The starting design is a 65-residue minibinder that lays a helix and a strand against a bacterial AB hydrolase-1 domain-containing protein.

Target sequence: MTISAVAERVPNLLLAAVYLSGFMVPNGMSLLAMLQHETMSSALAPGLFVGDPVAIGATRINVGSTDEAYKSLLKAAFYADVSQSEFVHAASQLHYDEPNAGALAPSEITPGRFGRVPRHYIRCTEDRAIPLKGQDHMIATVDSAIGGKTIVHTLESSHSPFLSQPTTLSKIFIDICDQCLAEQNAEAQ

Starting binder: MAERSRNSIPPDPPDSREIRIRDLEDFFQDSSPELARASLFAGFLGVLITQTGPDRVRLRFNASS

Predicted starting complex, target first:
Amino acid sequence: MTISAVAERVPNLLLAAVYLSGFMVPNGMSLLAMLQHETMSSALAPGLFVGDPVAIGATRINVGSTDEAYKSLLKAAFYADVSQSEFVHAASQLHYDEPNAGALAPSEITPGRFGRVPRHYIRCTEDRAIPLKGQDHMIATVDSAIGGKTIVHTLESSHSPFLSQPTTLSKIFIDICDQCLAEQNAEAQ
Amino acid sequence: MAERSRNSIPPDPPDSREIRIRDLEDFFQDSSPELARASLFAGFLGVLITQTGPDRVRLRFNASS
């Protein structure tokens, strides 16, 4: 279940939803439809798909590939600013290819449920799996349709700041948590 | 070790961690390879945050499902 689906299902249990250069898919679109949007035209992730996602009913990425061209594309898409040795180490821990059938399912988010959850988007400006234009399009489209406002943070990072910039990323998460708790305390009387 | 989603490890959820807010920096530094692995599968890097105490939160790192 995606974080957007959880936010729609149980909005009152969440302090925040944080999208780290992720798919905050507009209502009525699928992840695959969002990847086909014009703002995603430079995305590298589709070049990694094994088979036709429509024919298979899922997206699949061969994380265990031994093909050097495929591995180079995988690094460029998801780990561009990670050192080669750290990428090789991280990839060595990937042991299977799991199809994502949820990639074809339409997003179902509403102002009265998802829209009640404080939402944060950490833009990764150098992300080649999900380009910055696509990130900004999702933020603008969701804000317009759902209401409220996505709180935006920006990193000069690839798709993987957990590896490339863990300290900088942690400070953003600390700030998010501090802000959310301050808002809850003000509301609690 | 956090080889969770690949090795079908037992029910301590590998995608969830209760943490003091002040400890997040050390957590991110120590757990980064596992979290980066999860992000590849999701196409979504996303974190759900819940409060579990005055200075404590639970982070849930979702893979796409």

The binder's helix runs from the target helix bearing Phe173 and Ile174, past Phe162, to a patch around Val63 and Leu94. Binder Leu45, Val47 and Ile49 form backbone hydrogen bonds with the target strand spanning Leu15 to Leu20. All structures and binding effects here, however plausible, are computed predictions, not measurements.

Each trial mutates the best design so far, initially the starting design. Mutated residues always belong to the binder, and the residues they touch to the target.

## Trial 1

Q: Ile21 touches target Ile174, Cys177 and Leu181; Phe28 touches Leu169, Ser170 and Phe173; Phe44 touches Phe23 and Leu31. With Ile21 to Leu, Phe28 to Leu and Phe44 to Val, would you predict a stronger or weaker binder?

A: Much weaker, as modelled, so the mutations are dropped. Leu21 keeps only Cys177, Val44 has no stable partner, and Leu28 keeps the same neighbours with a smaller side chain. Poorer coverage of the target helix may be responsible, though no mutation is isolated.

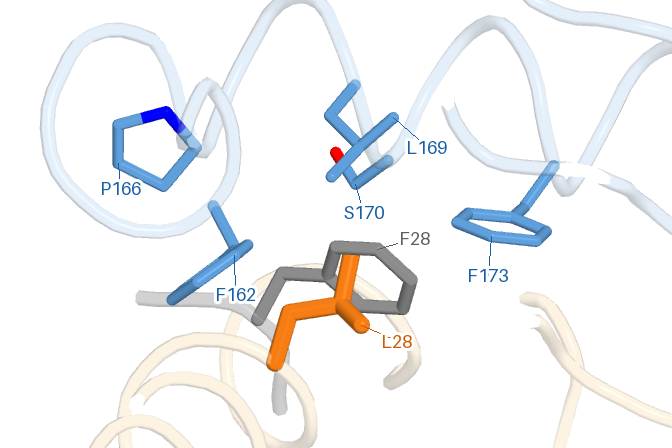
Phe28 to Leu beside target Leu169, Ser170 and Phe173, with the old side chain gray, the new one orange and target residues blue. In every panel, a dashed line is a polar contact in that particular model; the discussion ignores those that don't recur across predictions.

## Trial 2

Q: Ile21 rests against target Ile174, Cys177 and Leu181. Would you expect Ile21 to Val to destabilise the complex?

A: No, predicted stability stays about the same, and Ile21 remains. Valine still reaches Ile174 and Cys177, while binder Val57 picks up Leu181, which may offset the missing methyl group.

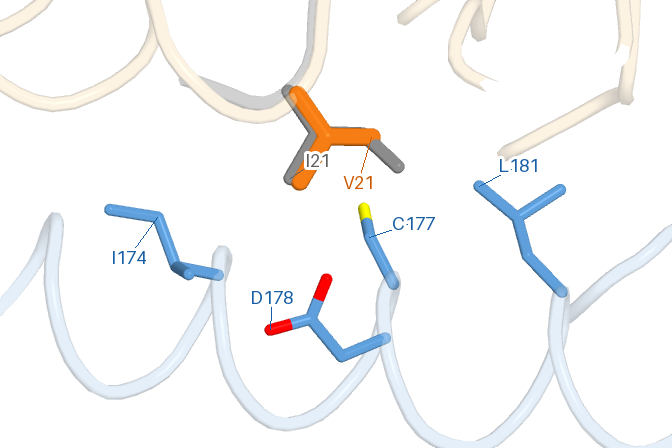
Ile21 to Val, with target Ile174, Cys177 and Leu181.

## Trial 3

Q: Phe28 lies on target Leu169, Ser170 and Phe173, Leu35 on Phe162, and Leu40 on Val63, Phe78 and Tyr79. Do Phe28 to Tyr, Leu35 to Ile and Leu40 to His strengthen predicted binding?

A: No, predicted binding weakens, and none is kept. Tyr28 and Ile35 retain their partners, but His40 leaves the hydrophobic patch to hydrogen-bond with Glu98. Uncovering that patch is a plausible cost, although the other mutations may contribute.

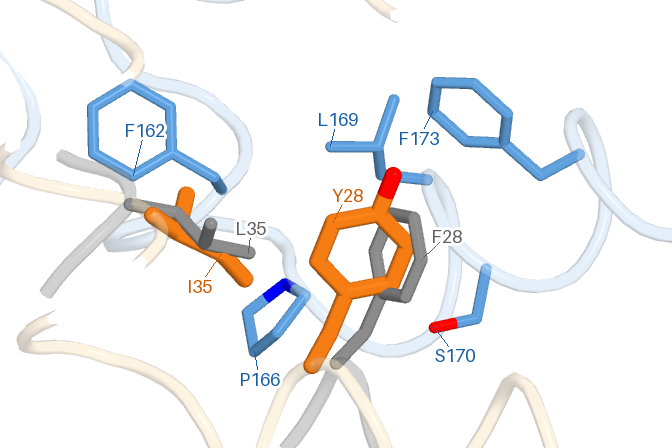
Phe28 to Tyr and Leu35 to Ile, with target Phe162, Leu169 and Phe173.

## Trial 4

Q: Arg6 and Pro10 have no lasting target contact, while Phe44 touches Phe23 and Leu31. Would Arg6 to Pro, Pro10 to Ala and Phe44 to Ala, all in loops, leave predicted binding any different?

A: No, it is essentially unchanged in the model, and the starting design stays. Ala44 touches Gly22 instead, suggesting that the large ring is dispensable.

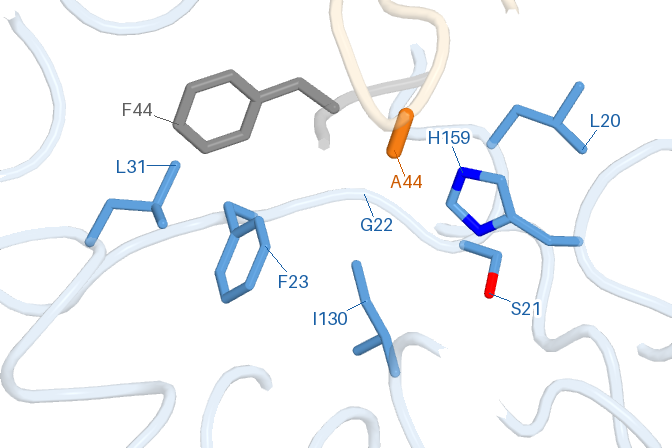
Phe44 to Ala, with target Gly22, Phe23 and Leu31.

## Trial 5

Q: Ser32, in the helix, hydrogen-bonds to the backbone of target Phe162 and touches Leu163. Would Ser32 to Arg give a stronger or weaker predicted binder?

A: Neither; the prediction is comparable, and the mutation is not kept. Arg32 forms a salt bridge with Glu86, hydrogen-bonds to the Leu163 backbone and touches Pro166. Losses elsewhere, including binder Arg37's hydrogen bond to Gln93, may cancel these gains.

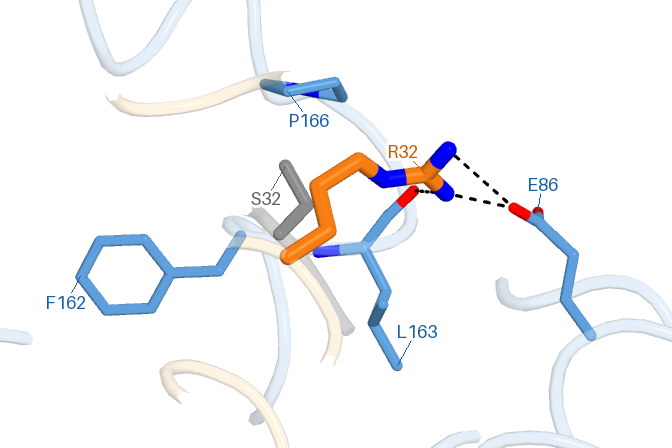
Ser32 to Arg, with target Glu86, Leu163 and Pro166.

## Trial 6

Q: Phe44 touches target Phe23 and Leu31, Ile49 in the strand contacts Leu15, Ala16, Val18 and Cys177, and Pro54 grazes Leu181. Would you expect Phe44 to His, Ile49 to Val and Pro54 to Lys to destabilise the complex?

A: Yes, the complex is predicted to be less stable, so all are discarded. His44 moves to Phe78, and Lys54 still only grazes Leu181. Val49 preserves the backbone pairing but loses Val18 and Cys177, possibly leaving a gap between the target's strand and helix.

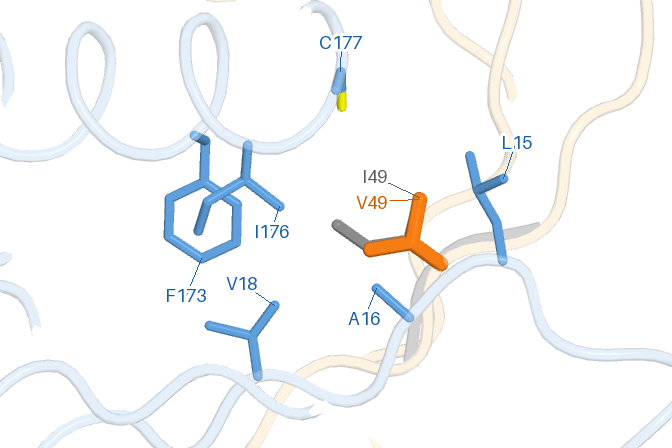
Ile49 to Val, with target Leu15, Ala16, Val18 and Cys177.

## Trial 7

Q: Ile21 touches target Ile174, Cys177 and Leu181. In the helix, Arg37 hydrogen-bonds to Gln93, and Phe41 touches Val63 and Leu94. Do Ile21 to Leu, Arg37 to Met and Phe41 to Met strengthen predicted binding?

A: No, computed binding gets weaker, and the starting design stands. Leu21 loses Ile174, Met37 loses the hydrogen bond, and Met41 shifts to Tyr96. Leucine also lost Ile174 in trial 1 whereas valine held it, so branching near the backbone may suit position 21.

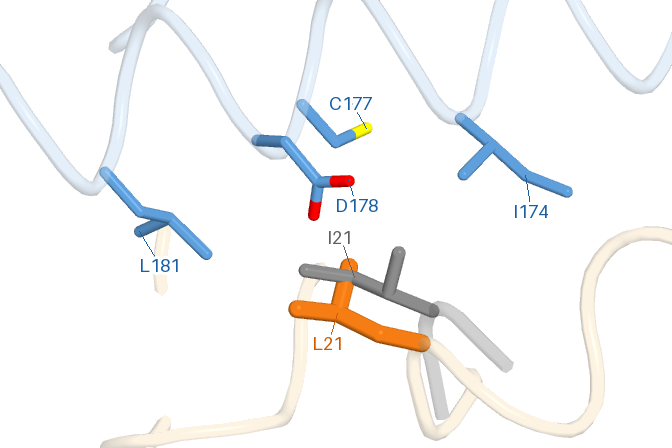
Ile21 to Leu, with target Ile174, Cys177 and Leu181.

## Trial 8

Q: Asn62, in the binder's tail, leans on target Ile3. Would Asn62 to Leu make any difference to predicted binding?

A: No, essentially none is predicted, and Asn62 stays. Leu62 still touches Ile3, and binder Ala63 and Ser64 gain contacts nearby. The contacts do not explain why this brings no benefit.

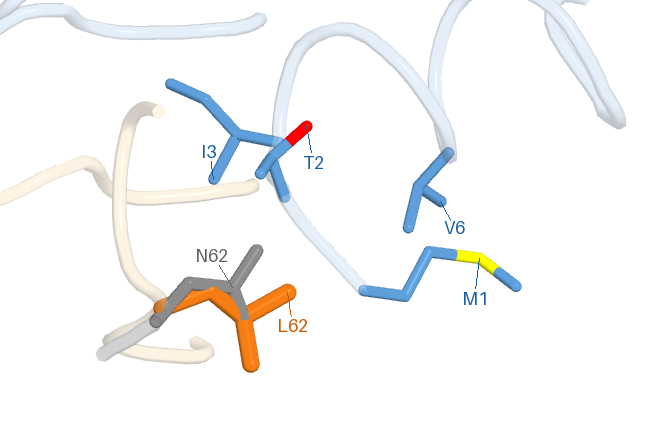
Asn62 to Leu, with target Met1, Thr2, Ile3 and Val6.

## Trial 9

Q: Arg6 sits in a loop without a regular target partner. With Arg6 to Pro alone, would you predict a stronger or weaker binder?

A: Neither; modelled binding is comparable, and Arg6 remains. Pro6 also lacks a partner, which probably explains the tolerance, although some contacts elsewhere rearrange.

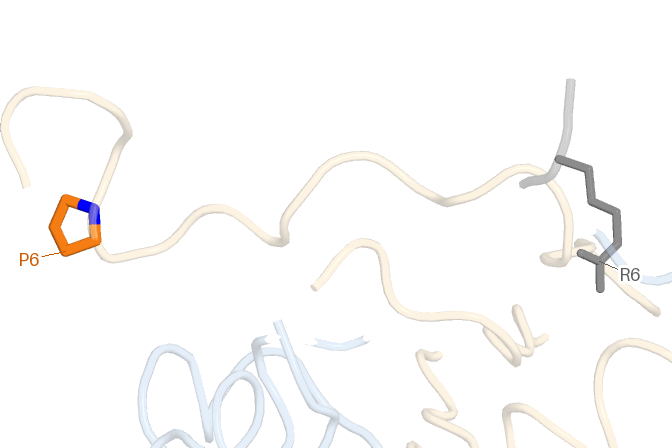
Arg6 to Pro, with the old binder overlaid on the new pose and no target residue near enough to draw.

## Trial 10

Q: Ser32 hydrogen-bonds to the backbone of target Phe162, Phe44 touches Phe23 and Leu31, and Gln51 in the strand touches Leu181. Would you expect Ser32 to Ala, Phe44 to Ala and Gln51 to Arg to destabilise the complex?

A: No, the complex is predicted to be stabilised, and this becomes the best design so far. The alanines make little or no contact, while Arg51 keeps Leu181 and hydrogen-bonds to Gln184 and Asn185. Its long stem and polar tip seem suited to that mixed surface, though it is not tested alone.

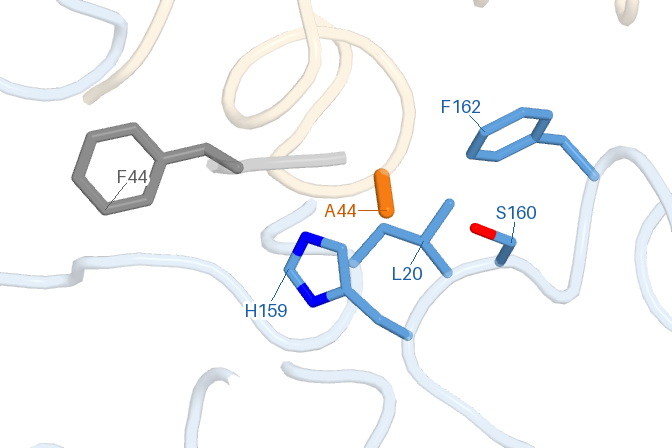
Phe44 to Ala near target Leu20, His159 and Phe162, with the old binder overlaid on the new pose.

## Trial 11

Q: Ile21 now touches target Cys177 and Leu181, Ala44 skims Leu20, Ser21, Gly22 and His159, and Gly46 in the strand brushes Ile3 and Val18. Do Ile21 to Leu, Ala44 to Leu and Gly46 to Pro strengthen predicted binding?

A: No, predicted binding is far weaker, and none is kept. Leu21 holds only Leu181, Leu44 reaches Phe23, and Pro46 touches Ile3. Binder Leu45 loses its backbone bond to Leu20, hinting that proline distorts the strand. That bond also vanished without penalty in trial 9, so its loss is not a full explanation.

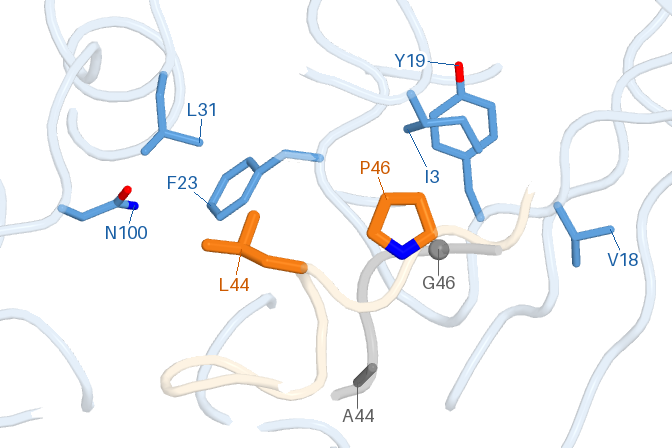
Ala44 to Leu and Gly46 to Pro near target Ile3, Val18 and Phe23, with the old binder overlaid on the new pose.

## Trial 12

Q: Arg37 touches target Gln93, Gly43 in the loop has no settled partner, and Ile49 contacts Leu15, Ala16, Val18 and Cys177. Would Arg37 to Trp, Gly43 to Pro and Ile49 to Val leave predicted binding any different?

A: Yes, the design is expected to bind more weakly and is set aside. Trp37 lies on Ala91 and Leu94, and Pro43 makes only glancing contacts. Val49 again loses Val18 and Cys177, adding to the suspicion that it is too short.

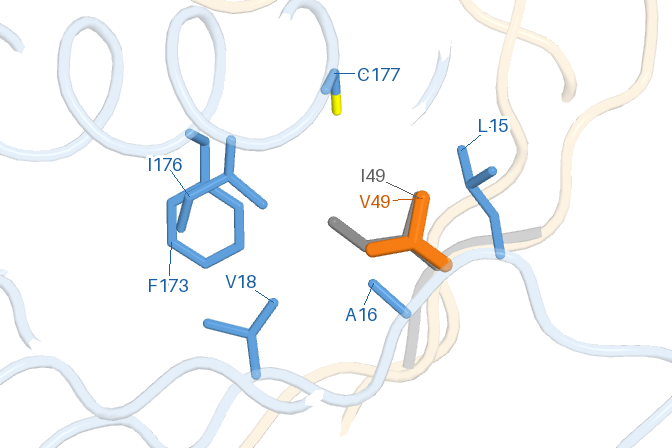
Ile49 to Val, with target Leu15, Val18 and Cys177.

## Trial 13

Q: Along the helix, Leu24 touches target Ile174; Phe28 touches Leu169, Ser170 and Phe173; Leu40 touches Val63, Phe78, Leu94 and Glu98. With Leu24 to Phe, Phe28 to Arg and Leu40 to Lys, would you predict a stronger or weaker binder?

A: Much weaker, by prediction, and the set is dropped. The binder shifts, leaving Phe24 and Arg28 on Ile174 and Lys40 just brushing Gln93 and Leu94. The likely reason is that charged side chains are costly to bury on hydrophobic patches.

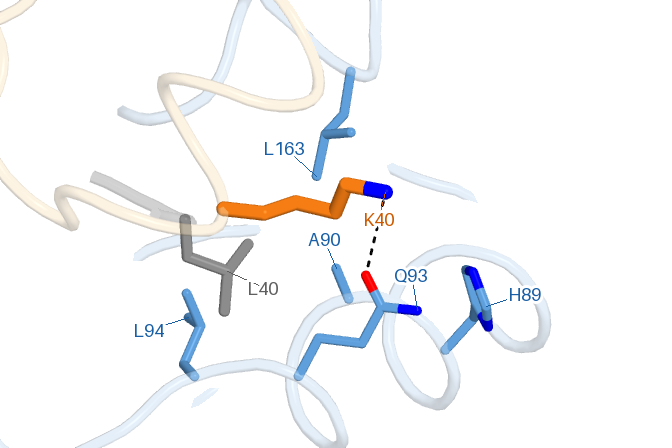
Leu40 to Lys near target Gln93 and Leu94, with the old binder overlaid on the new pose.

## Trial 14

Q: Leu40 sits among target Val63, Phe78, Leu94 and Glu98. Would you expect Leu40 to Phe to destabilise the complex?

A: No, predicted stability rises, and Phe40 joins the best design so far. Its ring touches Ile61, Val63 and Leu94, and binder Leu45 regains Phe162. This mutation is isolated, and a larger nonpolar side chain probably fills the patch that histidine and lysine largely vacated.

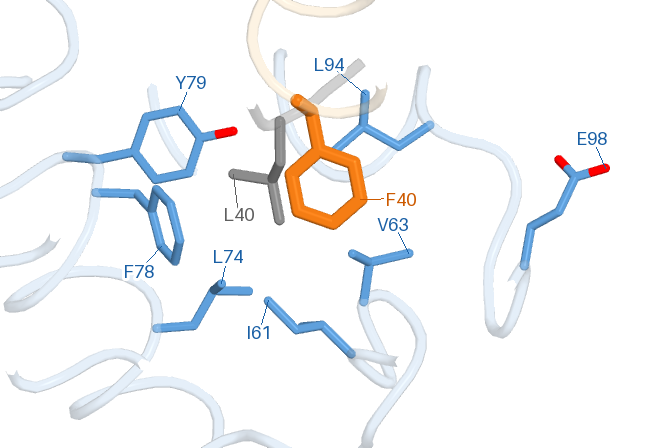
Leu40 to Phe, with target Ile61, Val63, Phe78 and Leu94.

## Trial 15

Q: Leu24 now touches target Phe173 and Ile174, Phe41 skims His95, Glu98 and Asn100, and Ala63 in the tail brushes Met1, Thr2 and Ile3. Do Leu24 to Phe, Phe41 to Glu and Ala63 to Pro strengthen predicted binding?

A: Yes, predicted binding strengthens, and all are carried forward. Phe24 spans Ser170, Phe173, Ile174 and Cys177, while Pro63 settles on Thr2, Ile3 and Val6. This added packing may outweigh any repulsion between Glu41 and nearby target Glu98, though the contributions cannot be separated. Phe24 also appeared in trial 13, which points to the charged mutations as the trouble there.

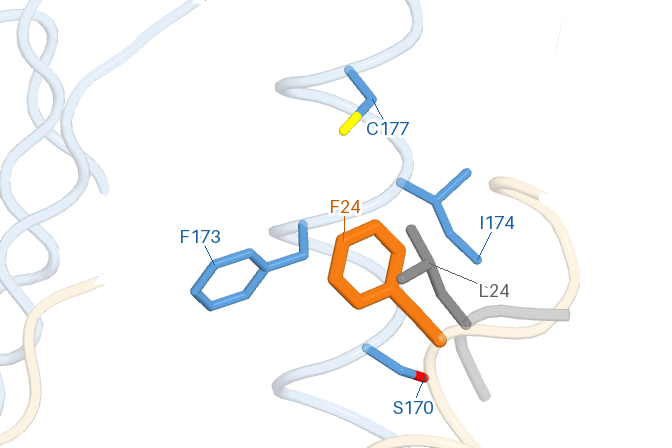
Leu24 to Phe, with target Ser170, Phe173, Ile174 and Cys177.

## The best design and its lessons

The best design overall comes from trial 15 and is predicted to bind far better than the start, with a confidently modelled interface. It carries Leu24 to Phe, Ser32 to Ala, Leu40 to Phe, Phe41 to Glu, Phe44 to Ala, Gln51 to Arg and Ala63 to Pro.

Final binder: MAERSRNSIPPDPPDSREIRIRDFEDFFQDSAPELARASFEAGALGVLITRTGPDRVRLRFNPSS

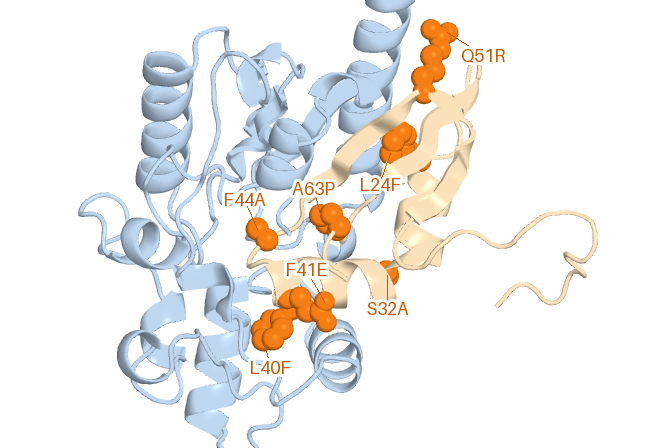
The whole final complex, with the target pale blue, the binder pale orange and side chains that differ from the start as orange spheres.

The predictions favor a binder helix with a broad hydrophobic face: Phe24 and Phe28, flanked by Ile21 or a valine, against the target helix around Phe173, and Phe40 against target Ile61, Val63 and Leu94. They also favor backbone pairing through binder Leu45, Val47 and Ile49, with isoleucine reaching target Val18 and Cys177. A long hydrogen-bond donor at binder position 51 and a proline at 63 appear useful, and alanine suffices at 32 and 44. Only Phe40 shows a predicted gain on its own.

The cautions all come from combined mutations. In the binder, the predictions lean against polar or charged side chains at 28 and 40, leucine at 21, valine at 49 and proline in the strand at 46.